Q: What is the target, and where does the binder sit?

A: It is a bacterial M67 family peptidase. The site is a helical stretch, with nearby loops and a strand, that offers aromatic side chains bordered by charged ones. All structures and binding effects described here are computed predictions, with nothing measured.

Q: Here is the target sequence: MPDALWLSPAHLDAIIEHARIHKPLEACGILAGDGEGRVREVFLMDNAEHSPTLYMMDSREQFRVFDEIDREGLELVAIFHSHPHSPAVPSPRDCELAFYPDALYLIVSLMDEQPDCHAYRIVDNQVEEAEIVVTGEDELP

And here is the starting minibinder, of 88 residues: GMTEKQKALLERVNKELDEILEKLARMGEANQQLARVWKPMLKYARKTPSGLRNFTRIMIDIMPDAEDEESKEILETLRKLYEELKNQ

Predicted structure:
Amino acid sequence: MPDALWLSPAHLDAIIEHARIHKPLEACGILAGDGEGRVREVFLMDNAEHSPTLYMMDSREQFRVFDEIDREGLELVAIFHSHPHSPAVPSPRDCELAFYPDALYLIVSLMDEQPDCHAYRIVDNQVEEAEIVVTGEDELP
Amino acid sequence: GMTEKQKALLERVNKELDEILEKLARMGEANQQLARVWKPMLKYARKTPSGLRNFTRIMIDIMPDAEDEESKEILETLRKLYEELKNQ
């Protein structure tokens, strides 16, 4: 099976709302779960770059979030960020900043009125699209 | 993919970071907390030079100002590793 990101409608709604609140700046955060691409918790974060075309997670905030993930017995599943004015496709810069090769990268585009979401695996500047599956938390695989 | 030089660097840096985490785990409570969180973080970052560079930068950003010799040595090692990784 190709890579897949499983999350609930509530998870996706929180991510989209976070992206909308931060428009025209890029928003970002971390998705944690219990393995196999299943999201259990969304960590909404501030973009340390305060930029419409670049995101960077603050070092201390990353530490705090990973501390919380570990305490909850969860694992890193995905990193997300938004493209306020461009398609949901990784830029060359996004590929350079994909520091966690085992994570999926979820991109939310707000270029059009209807949000567009795509997920990717990014390793050594190689991009492979992953499936997004939206289901209730009790029905996650 | 990675060159043989990059693979050798990756192996050495990972070993040095593991040794640093072991040292922190034997030090005071604050350093033990750093090691506890950094160990799982390193799991996600250790596969590429760019991942290790970013992880090393985070460690440097978070390490408290060093007053004792062991903490100073750790921070100096982290800065050396970061510089080696920066050009990969």
């Amino acid at each position: 099976m190709p890579d897949a990101l499983w999350l609930s409608p509530a998870h996706l709604d929180a991510i989209i709302e976070h992206a909308r609140i931060h428009k025209p700046l890029e928003a970002c955060g971390i998705l944690a779960g219990d393995g196999e691409g299943r999201v259990r918790e969304v960590f909404l974060m501030d973009n340390a770059e305060h930029s419409p075309t670049l995101y960077m997670m603050d070092s201390r905030e990353q530490f705090r979030v990973f501390d919380e993930i570990d305490r909850e017995g969860l694992e890193l599943v995905a990193i997300f960020h938004s493209h306020p004015h461009s398609p949901a496709v990784p830029s060359p810069r996004d590929c350079e900043l994909a520091f966690y090769p085992d994570a999926l990268y979820l991109i939310v585009s707000l270029m059009d009125e209807q949000p567009d979401c795509h997920a990717y695996r990014i390793v050594d500047n190689q991009v492979e699209e992953a499936e997004i599956v939206v289901t209730g938390e009790d029905e996650l695989p | 993919g990675m060159t043989e030089k990059q693979k050798a660097l990756l192996e050495r840096v990972n070993k040095e970071l593991d040794e640093i985490l072991e040292k922190l785990a034997r030090m005071g409570e604050a350093n033990q907390q750093l090691a506890r969180v950094w160990k799982p973080m390193l799991k996600y970052a250790r596969k590429t030079p760019s991942g290790l560079r970013n992880f090393t930068r985070i460690m440097i950003d978070i390490m408290p100002d060093a007053e004792d010799e062991e903490s100073k040595e750790i921070l100096e090692t982290l800065r050396k590793l970061y510089e080696e990784l920066k050009n990969q």

How do they meet?

A: The binder's second helix lies against target F63, F66, D67 and D70, and its Y44 reaches target L76 and Y100. The following loop meets target P101 and D102, and the third helix touches target S59, R60, F63 and F99. This design is the initial template. Each mutant changes the binder and is compared with the template, the best design so far.

Q: What do L34I and R36L do?

A: Predicted affinity falls. Binder R36 forms a salt bridge with target D67, though it also lies near the positive target R71, and L34 grazes target F63. Neither replacement keeps a steady contact. Losing the charge pair is a plausible cause.

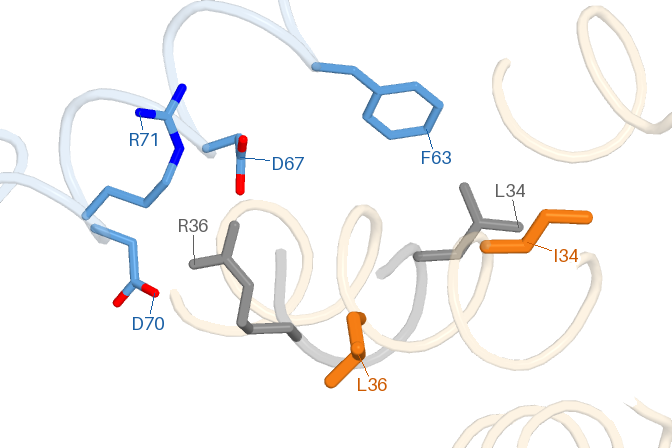
R36L and L34I near target F63, D67, D70 and R71, with old side chains gray, new ones orange and target residues blue. The close-ups each come from a single predicted structure, whose polar contacts are dashed; some don't hold up in repeat predictions, and the text doesn't count them.

Q: What about R36E, R53N and N54S?

A: Predicted affinity falls sharply, and the binder has no reliable placement. Glutamate at 36 could repel target D67, the arginine's partner. Binder N54 rests on target F99 in the template, with R53 at its edge, so those substitutions may also contribute.

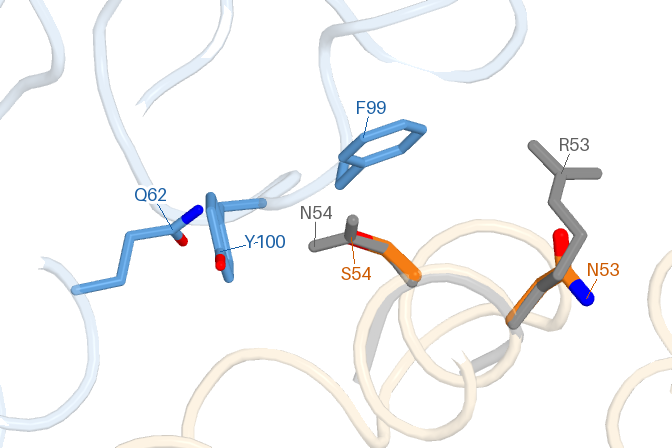
N54S and R53N near target Q62, F99 and Y100.

Q: And I58H with I62Y?

A: The pair brings a large fall in predicted affinity and leaves the binding mode uncertain. Binder I58 lies against target S59, and I62 against target R60 and F63. Bulkier, more polar rings may fit poorly where these aliphatic side chains sit.

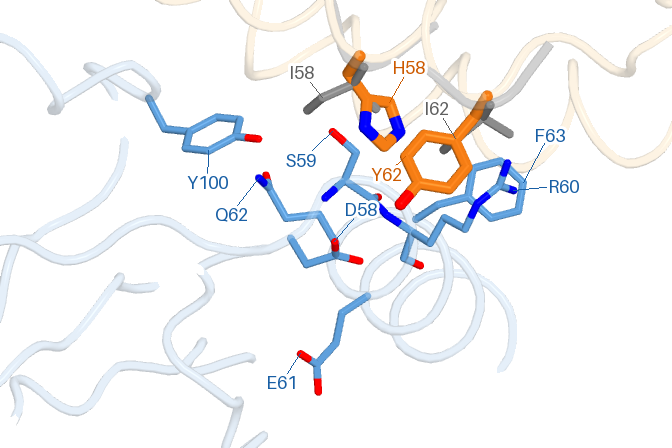
I62Y and I58H, overlaid on the template's pose, near target S59, R60, Q62 and F63.

Q: How do K47P, S50H and R57S fare?

A: Predicted affinity falls a long way. Binder K47 loses its salt bridge with target D102, and the proline touches target P101 instead. H50 meets target E96 and F99 and hydrogen-bonds to the E96 backbone, while S57 gives up the arginine's faint contacts. The new contacts apparently cannot offset the losses, or a proline that may strain the loop.

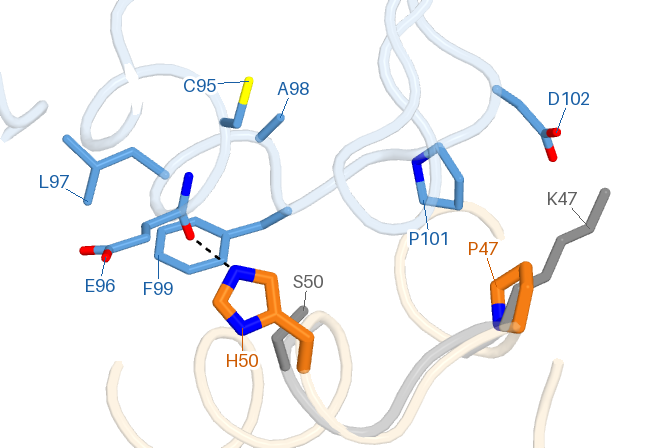
S50H and K47P near target E96, F99, P101 and D102.

Q: What happens with Q33L and N54V?

A: There is a steep fall in predicted affinity, with no dependable pose. Binder Q33 has no steady target contact, which puts more suspicion on replacing N54 beside target F99. Valine is branched close to the backbone and lacks asparagine's hydrogen-bonding amide.

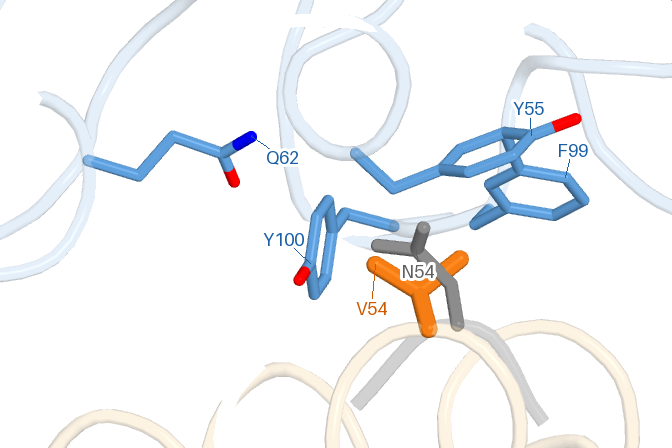
N54V near target Y55, Q62, F99 and Y100.

Q: What about R53M, R57Q and D61N?

A: Predicted affinity is about unchanged, and the template stays. Binder N61 preserves the hydrogen bond to target S59, suggesting that no charge is needed there. The arginines give up only marginal contacts. Elsewhere, binder K43 gains a salt bridge with target E75, while W38 leaves target F63.

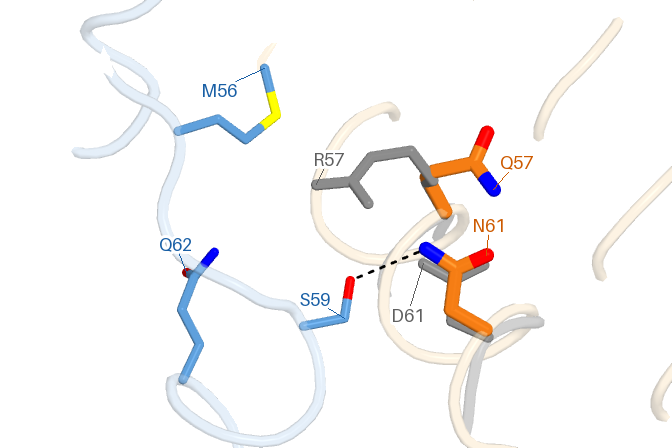
D61N and R57Q near target M56, S59 and Q62.

Q: And A45L with I58M?

A: Predicted affinity rises, and this mutant becomes the template. Binder A45 has no steady contact, whereas leucine reaches target F99 and Y100. M58 keeps the contact with target S59 and extends to Q62 and F63. Covering more aromatic surface with nonpolar side chains probably helps, though the two contributions cannot be separated.

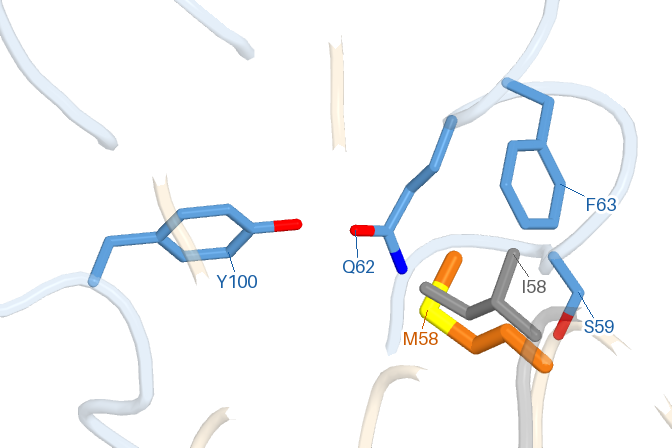
I58M near target S59, Q62, F63 and Y100.

Q: What do V37I, Y44F and L45I do?

A: They make predicted affinity fall sharply, and no trustworthy pose emerges. Binder Y44 nestles among target F66, L76 and Y100 and hydrogen-bonds to the L76 backbone, and phenylalanine has no hydroxyl to offer. The isoleucines also alter the shapes facing target D67, F99 and Y100, so the hydroxyl is only one suspect.

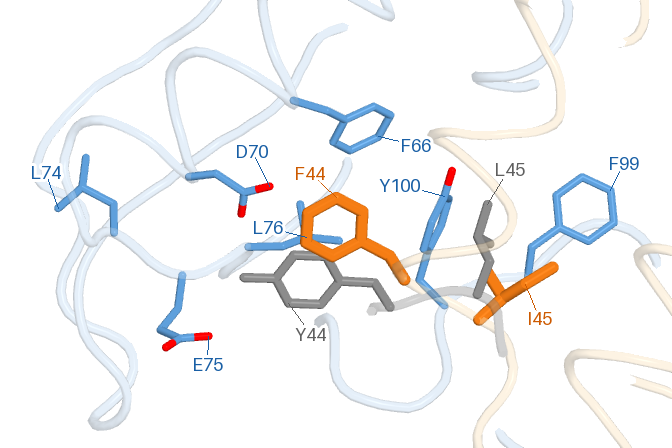
Y44F and L45I near target F66, L76, F99 and Y100.

Q: How about L45R and R53A?

A: Predicted affinity falls greatly. Binder R45 still touches target F99 and Y100 and adds hydrogen bonds to Q62 and Y100, but partly burying a charge may be costly. A53 loses a faint touch on target F99. Binder F55, M58 and D61 also lose contacts with target F63, Q62 and S59, respectively.

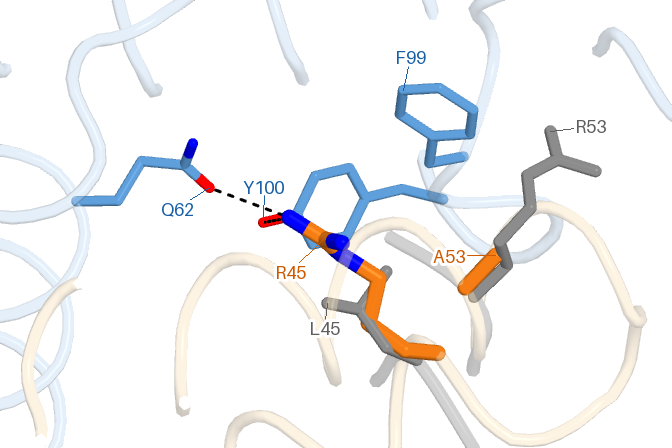
L45R and R53A near target Q62, F99 and Y100.

Q: What follows from K47Y, N54S and R57K?

A: Predicted affinity falls. Binder Y47 makes no steady contact, so the salt bridge to target D102 is gone, a likely cost. S54 still touches target F99, and K57 has no lasting partner. Contacts also shift along the second helix, with binder L34 gaining target F63 and M41 losing it.

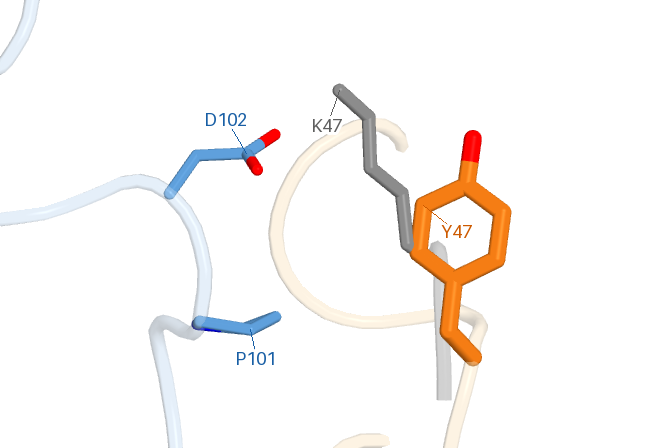
K47Y near target P101 and D102.

Q: And V37A, M59Q and D61F?

A: The fall in predicted affinity is large, and the binder's position becomes uncertain. Phenylalanine cannot make the side-chain hydrogen bond that binder D61 offers target S59. Alanine shrinks the side chain facing target D67, and glutamine replaces a nonpolar residue near target F63. Any of these could matter.

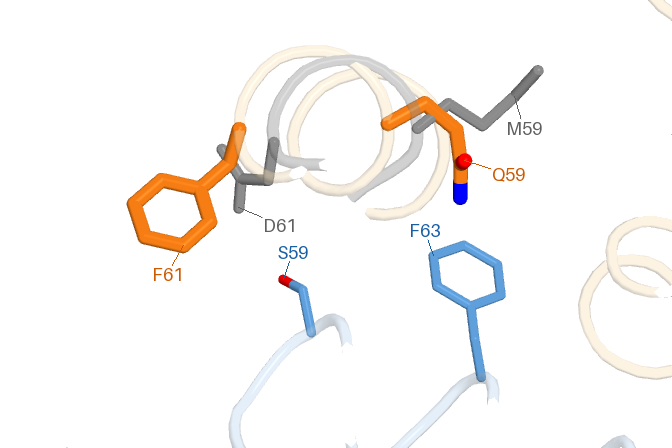
D61F and M59Q, overlaid on the template's pose, near target S59 and F63.

Q: What about Q33N, P40A and M58V?

A: Predicted affinity rises, and all three substitutions join L45 in the template. The direct contacts do not explain it: binder A40 keeps target D70 but loses F66 and D67, V58 keeps only target S59, and position 33 still has no steady partner. Removing a proline may let the second helix settle differently. Binder R36 gains a salt bridge with target D70, and L34 meets target F63 as W38, M41 and F55 leave it.

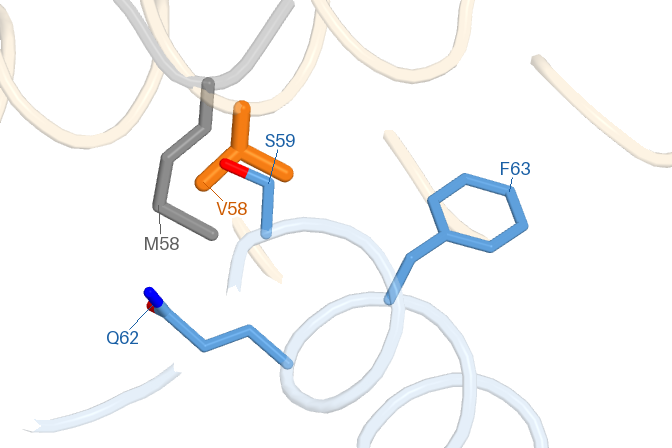
M58V near target S59, Q62 and F63.

Q: How do I62M and E76A compare?

A: Predicted affinity holds about level, so the template is kept. Binder M62 touches target R60 and F63 just as isoleucine does, suggesting that a flexible nonpolar chain also fits. Binder position 76, in the fourth helix, makes no steady contact either way.

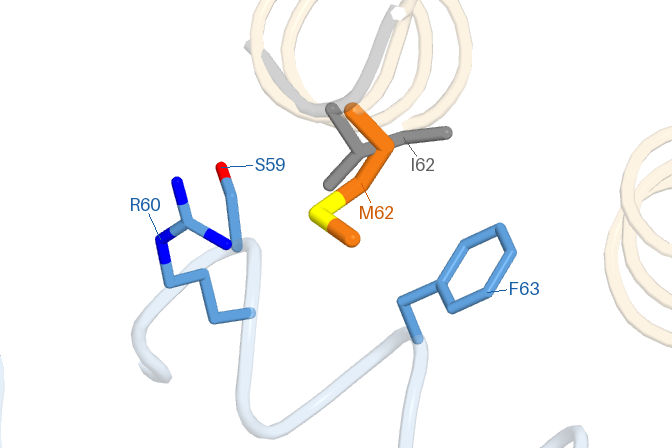
I62M near target S59, R60 and F63.

Q: What do S50G, N54H and I62F do?

A: Together they make predicted affinity fall. In this template, binder N54 hydrogen-bonds to target Q62, and histidine loses that bond while staying against target F99. G50 only brushes F99, where serine sits snugly. Binder F62 adds target S59 to its contacts, but binder R57 loses its hydrogen bond there. The lost bonds may outweigh the extra packing.

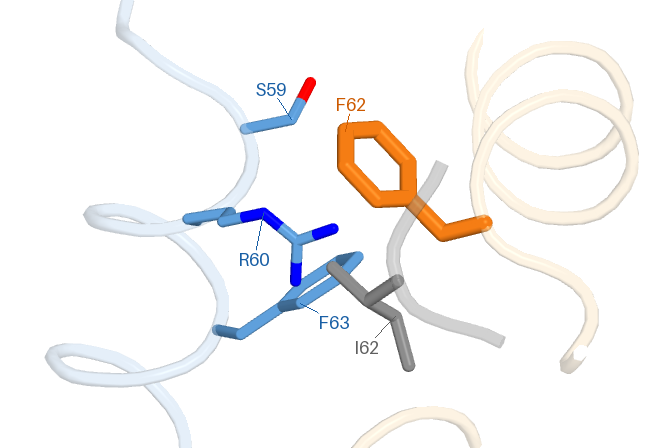
I62F near target S59, R60 and F63.

Q: And M41V with N54M?

A: Predicted affinity falls steeply. Binder M54 touches target F99 and Y100 but lacks the hydrogen bond to target Q62. V41 keeps target F66 and trades Q62 for F63. Binder R36 also loses its salt bridge to target D70, which K43 takes up. Giving up both residues' hold on target Q62 may explain part of the fall.

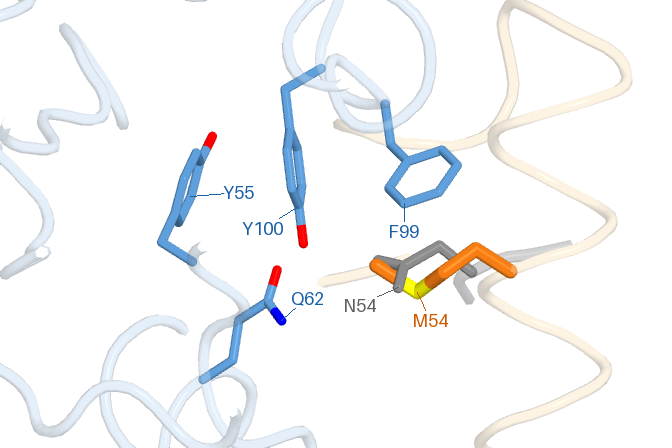
N54M near target Y55, Q62, F99 and Y100.

Q: What about V37K and D61Q?

A: Predicted affinity barely moves, and the template stands. Binder K37 gains a salt bridge with target D67 and keeps touching F63, but loses F66. Binder Q61 retains the hydrogen bond to target S59. The gains and losses seem to balance.

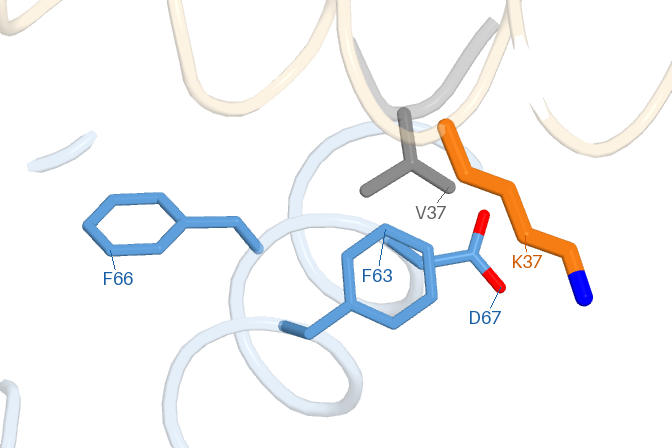
V37K near target F63, F66 and D67.

Q: Which design is best overall?

A: The one carrying Q33N, P40A, A45L and I58V relative to the start. Its predicted affinity is far higher, and its interface is modelled with confidence. Its sequence is: GMTEKQKALLERVNKELDEILEKLARMGEANQNLARVWKAMLKYLRKTPSGLRNFTRVMIDIMPDAEDEESKEILETLRKLYEELKNQ

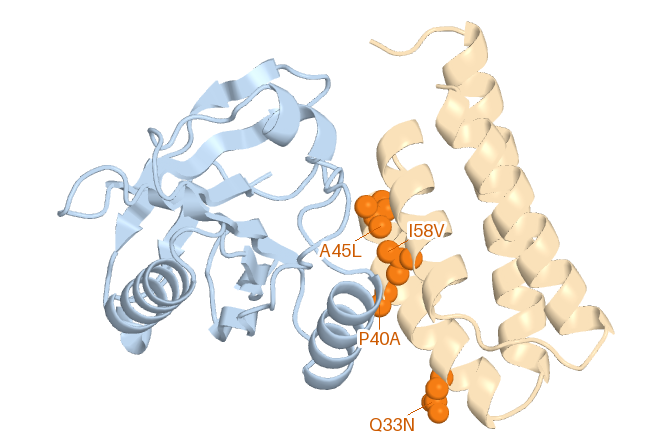
The final complex, with the target pale blue, the binder pale orange and side chains that differ from the start as orange spheres.

Q: What does this target want from a binder?

A: The predictions favor nonpolar packing on its aromatic residues, framed by polar contacts, although grouped substitutions make each position's role an inference. In the binder, that means L34 and V37 on target F63, M41 on target F66, Y44 bonded to the target L76 backbone, and L45 on target F99 and Y100. Positive side chains suit the edges, with R36 facing target D67 and D70, and K47 facing target D102.

They also favor asparagine at binder 54, between target Q62 and F99, and a hydrogen-bonding side chain at 61 for target S59. Alanine suits 40, and aliphatic side chains or methionine suit 58 and 62. They disfavor removing the positive charge at 36 or 47, replacing N54, putting arginine at 45, and placing rings at 58, 61 or 62.